The target is an HTH hxlR-type domain-containing protein from Candidatus Kaiserbacteria.

Target sequence: MPRKLPKVCTDCPMSTATKLVGDFWLLLILRALIATSPLRFTQLVELLPGISRRTLTLKLKLAEEEGLITRTEFLVHPPRVEYAITSYGKKLKPVLTAINTFANVPK

Starting minibinder sequence: SLLEMFANMSQEEFFEFLRVLLDVLRREERKAEKKGGKEGERDAALFRMLRRMIEAMAEAQKAAN

All structures and outcomes here come from computational prediction, not from an assay.

## Mutant 1

Q: Is binding lost with L50I?

A: No, predicted binding improves, and this becomes the current lead. Position 50, in the binder's third helix, trades target L92 for L27. The binder shifts, and its F47 picks up target L92, so the differently branched side chain may help both settle against these leucines.

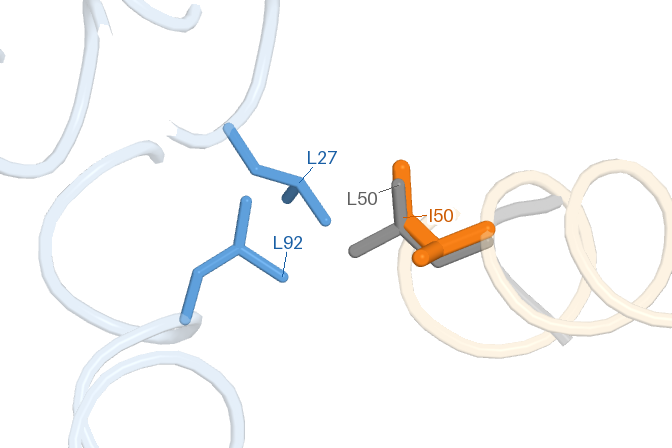
L50I near target L27 and L92, with the old side chain gray, the new one orange and target residues blue. Each close-up shows one of several predicted models, with close polar atoms joined by dashes; a bond that most other predictions lack is treated as absent in the text.

## Mutant 2

Q: Predict the outcome of Q11K+M49K+M57F on complex formation.

A: Complex formation is predicted to be disfavoured. Binder K49 forms a salt bridge with target E66, but position 57 leaves target D23 and F24 for K19 and L20. The binder moves, and its M9 loses target F102. Position 11 has no stable contact either way. The bulky F57 may be responsible, but it is not tested alone.

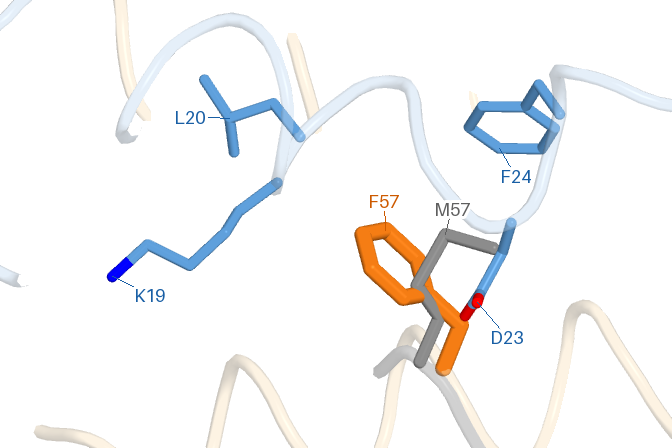
M57F with target K19, L20, D23 and F24.

## Mutant 3

Q: Is V24T worth pursuing for binding?

A: No, it is predicted to bind worse. In the binder's second helix, V24 rests against target P94 and V95, while threonine keeps only V95. Replacing a methyl with a hydroxyl probably suits this nonpolar patch poorly.

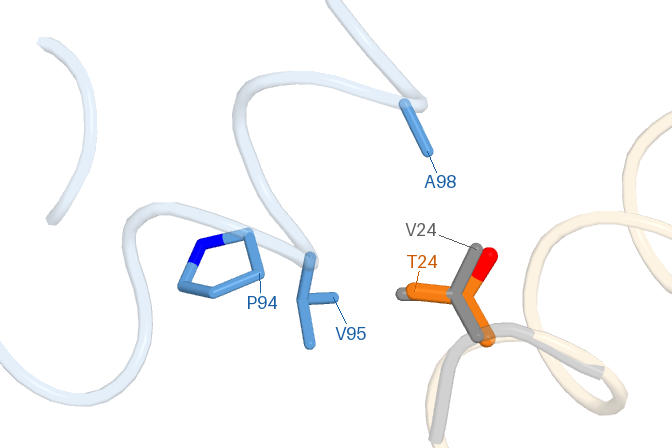
V24T with target P94, V95 and A98.

## Mutant 4

Q: Is binding lost with I50G?

A: Yes, predicted binding declines sharply, and the binder cannot be placed reliably. Glycine removes the side chain that meets target L27 and may also loosen the third helix.

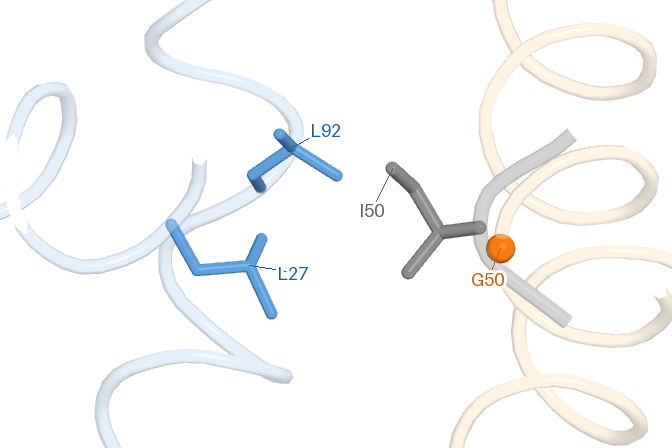
I50G laid onto the current lead's pose, near target L27 and L92.

## Mutant 5

Q: Predict the outcome of E28F on complex formation.

A: It is predicted to be strongly disfavoured. E28, in the binder's second helix, lies against target P94. A rigid ring may not fit there, though no dependable complex emerges to show this.

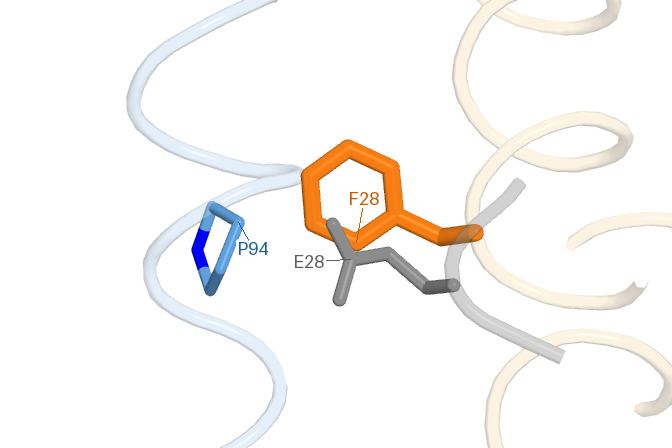
E28F beside target P94.

## Mutant 6

Q: Is L3M+M5K+A56R worth pursuing for binding?

A: Yes, it is predicted to bind better, and all three substitutions enter the current lead. In the binder's first helix, position 3 moves from target V21 to W25, position 5 keeps target A103 but drops F102, and L2 loses target L28. Position 56 makes no lasting contact before or after. Flexible methionine may suit the tryptophan ring, but the credit cannot be divided.

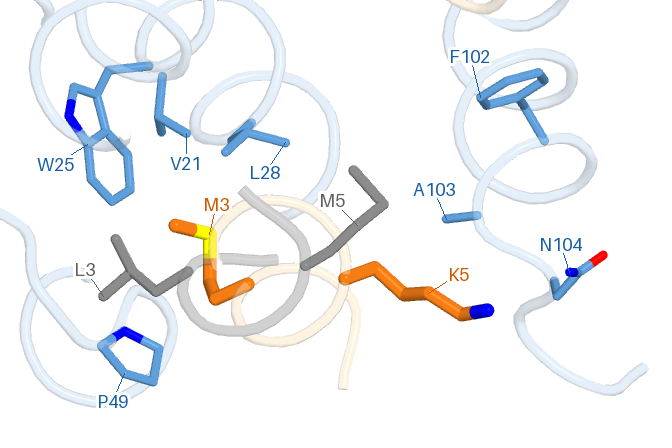
L3M+M5K with target V21, W25, F102 and A103.

## Mutant 7

Q: Is binding lost with F47I?

A: Yes, modelled binding falls steeply, leaving no trustworthy pose. F47, in the binder's third helix, spans target K91, L92 and V95, a surface that shorter, branched isoleucine may cover less well than a flat ring.

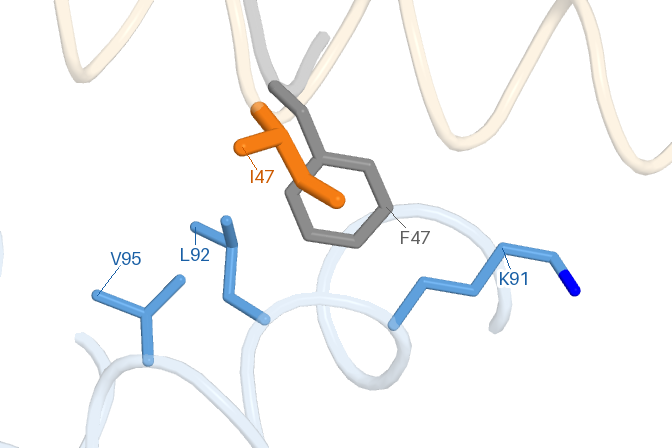
F47I with target K91, L92 and V95.

## Mutant 8

Q: Predict the outcome of M3Q+F6L+V24I on complex formation.

A: It is predicted to be essentially unaffected, so the current lead stays. Binder Q3 keeps target W25 and adds L28, position 6 swaps a glancing touch on target I99 for F24, and I24 retains target P94 and V95. Binder L2 regains target L28, and binder K5 hydrogen-bonds to the target's F102 backbone. These gains do not explain the flat result.

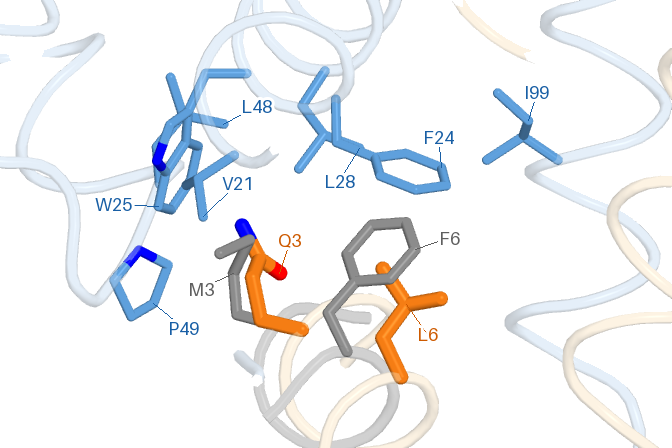
M3Q+F6L with target F24, W25, L28 and I99.

## Mutant 9

Q: Is K5R worth pursuing?

A: Not for binding; the prediction is about the same, and lysine stays. Arginine keeps the positive charge and meets target F102 instead of A103, while binder M3 loses target W25.

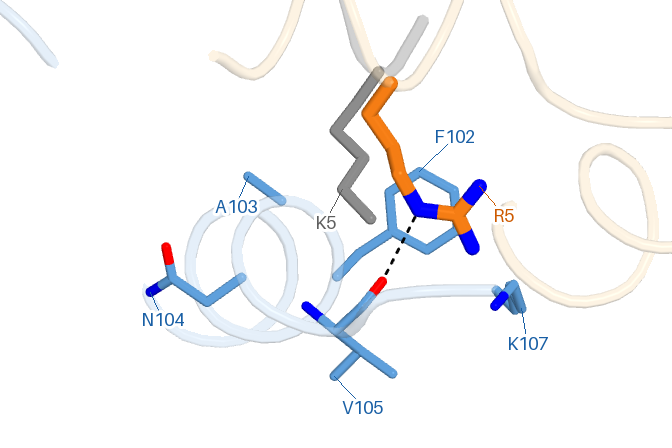
K5R with target F102 and A103.

## Mutant 10

Q: Is binding lost with V20L?

A: No, predicted binding is roughly preserved, and the current lead is kept. Neither side chain at this second-helix position holds a consistent target contact, which may be why the extra carbon matters little.

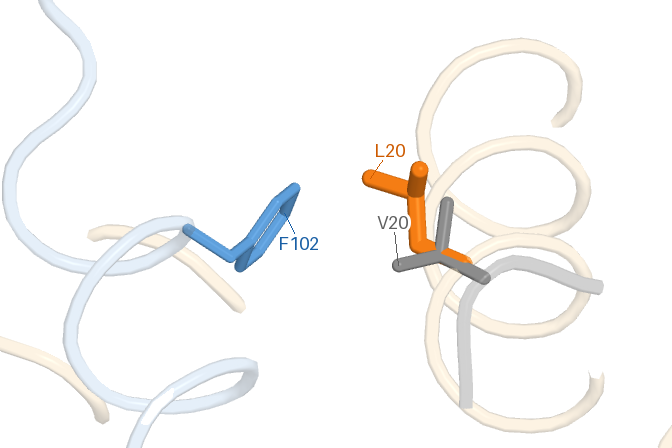
V20L near target F102.

## Mutant 11

Q: Predict the outcome of M3E+M57L on complex formation.

A: It is predicted to be disfavoured. Binder position 3 leaves target W25 for P49, and position 57 keeps target F24 but loses D23. The binder repositions, and its F14 parts from target L20. Either the new charge or leucine's shorter reach could be the cause.

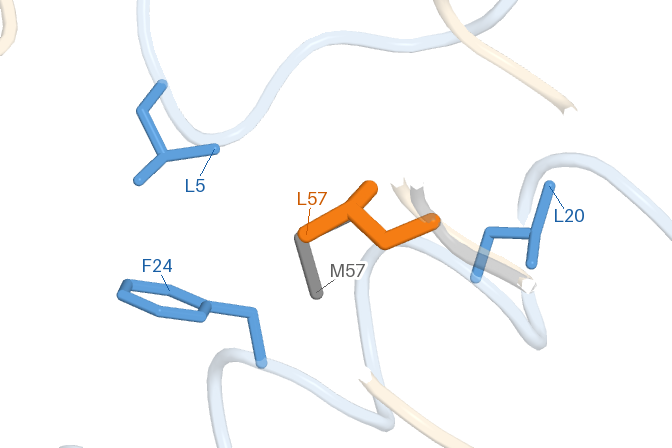
M57L near target L20 and F24, with the old binder laid onto the new pose.

## Mutant 12

Q: Is F17L+F47H worth pursuing for binding?

A: Yes, it is expected to bind better, and both substitutions join the current lead. Binder L17 keeps target F102 but gives up F24 and I99. Binder H47 releases target L92 and V95, yet stays against K91 and hydrogen-bonds to its backbone. Binder M3 and L21 gain target P49 and V95, respectively. Histidine may succeed where isoleucine fails by keeping a flat ring and adding a polar bond, though neither substitution is tested separately.

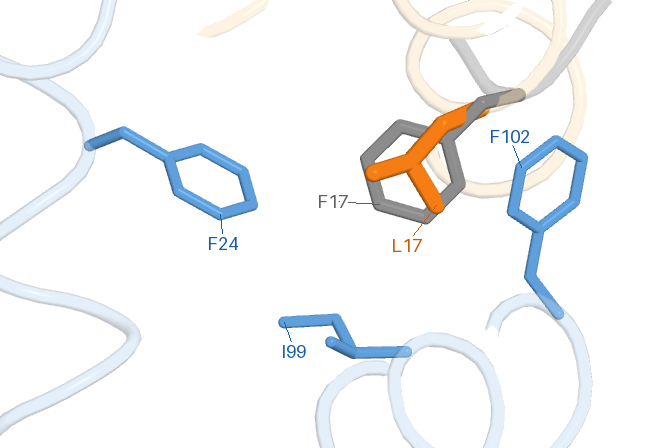
F17L with target F24, I99 and F102.

## Mutant 13

Q: Is binding lost with Q11K+V24I+E29Q?

A: Yes, predicted binding declines. Along the binder's second helix, I24 still meets target P94 and V95, position 11 loses a faint touch on target T16, and position 29 remains without a stable contact. Binder L2 gains target A103, but binder V20 and L21 lose target F102 and A98, respectively, suggesting that this helix sits less snugly.

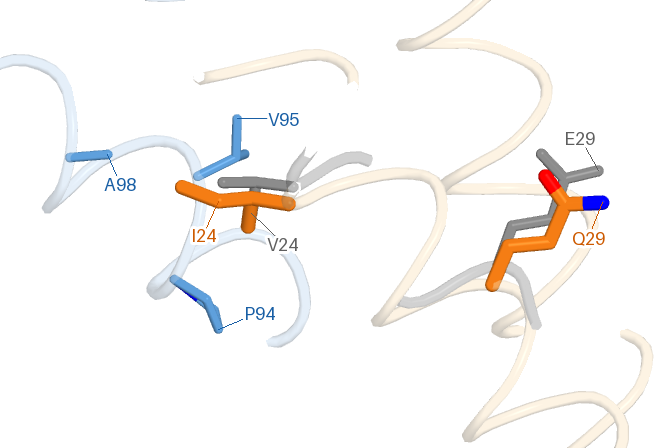
V24I+E29Q with target P94, V95 and A98.

## Mutant 14

Q: Predict the outcome of I54F on complex formation.

A: It is predicted to be disfavoured. In the third helix, phenylalanine presses against target F24 and L27, which isoleucine only grazes. The binder shifts: its L2 gains target L28, but its V20, L21 and M53 lose target F102, V95 and D23, respectively. The ring may act as a wedge.

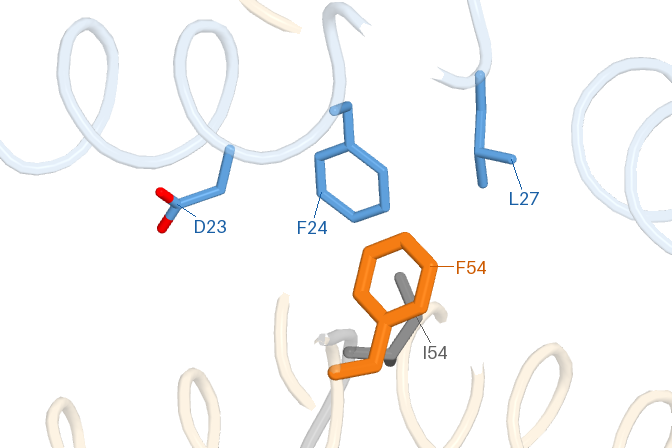
I54F with target D23, F24 and L27.

## Mutant 15

Q: Is Q11E+Q61L worth pursuing?

A: Not for binding; the prediction hardly changes, and neither is kept. Binder positions 11 and 61 lose marginal contacts with target T16 and L20, respectively, while binder A60 picks up L20. Both sites appear peripheral.

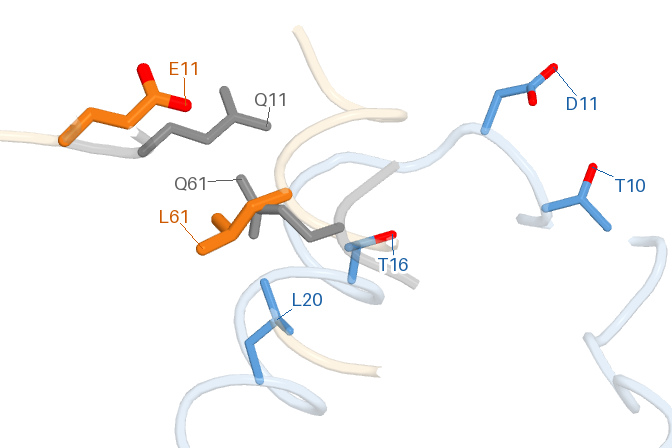
Q11E+Q61L with target T16 and L20.

## Mutant 16

Q: Is binding lost with E28D+L46Y?

A: Yes, computed binding drops greatly, with no credible pose. In the current lead, E28 meets target P94, and L46 nestles among target L68, Y88 and L92. Aspartate may be too short, tyrosine too large, or both.

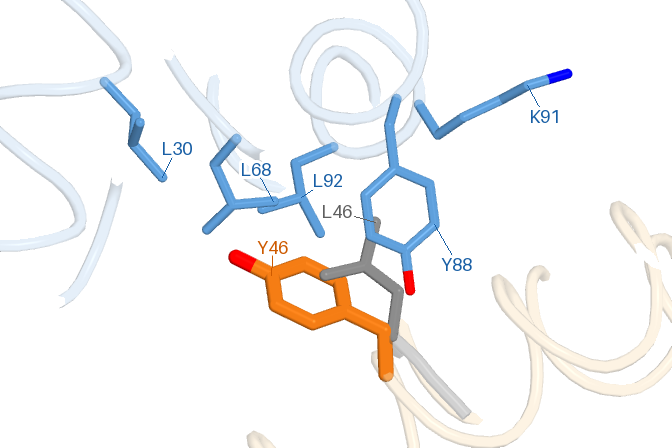
L46Y laid onto the current lead's pose, near target L68, Y88 and L92.

## The final design

The best design is mutant 12, which carries L3M+M5K+F17L+F47H+L50I+A56R. It is predicted to bind far better than the start, with a confidently modelled interface.

Final sequence: SLMEKFANMSQEEFFELLRVLLDVLRREERKAEKKGGKEGERDAALHRMIRRMIERMAEAQKAAN

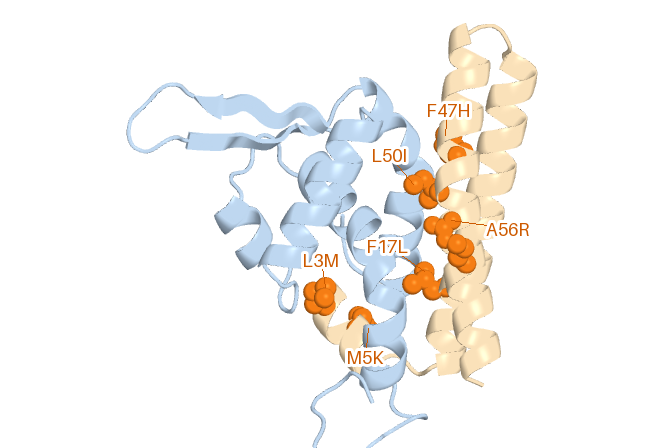
The final complex, with the target pale blue, the binder pale orange and side chains changed from the start as orange spheres.

The predictions favour a largely nonpolar binder face. The first helix sets L2, M3 and F6 against target I99, W25 and F24, respectively. The second uses aliphatic L17, V20, L21, V24 and L25 to cover the target helix from P94 to F102. The third places L46 and I50 on target L92, with flexible M53 and M57 around target D23, F24 and L27. Polar bonds cluster at target K91, which forms salt bridges with binder E39 and D43 and a backbone hydrogen bond with binder H47.

On the binder, the predictions favour isoleucine at 50, a flat ring at 47, valine at 24 and glutamate at 28. Less certainly, since the evidence comes from combined substitutions, they favour leucine at 46 and methionine at 57. They argue against glycine at 50, isoleucine at 47, a hydroxyl at 24 and bulky rings at 28 or 54.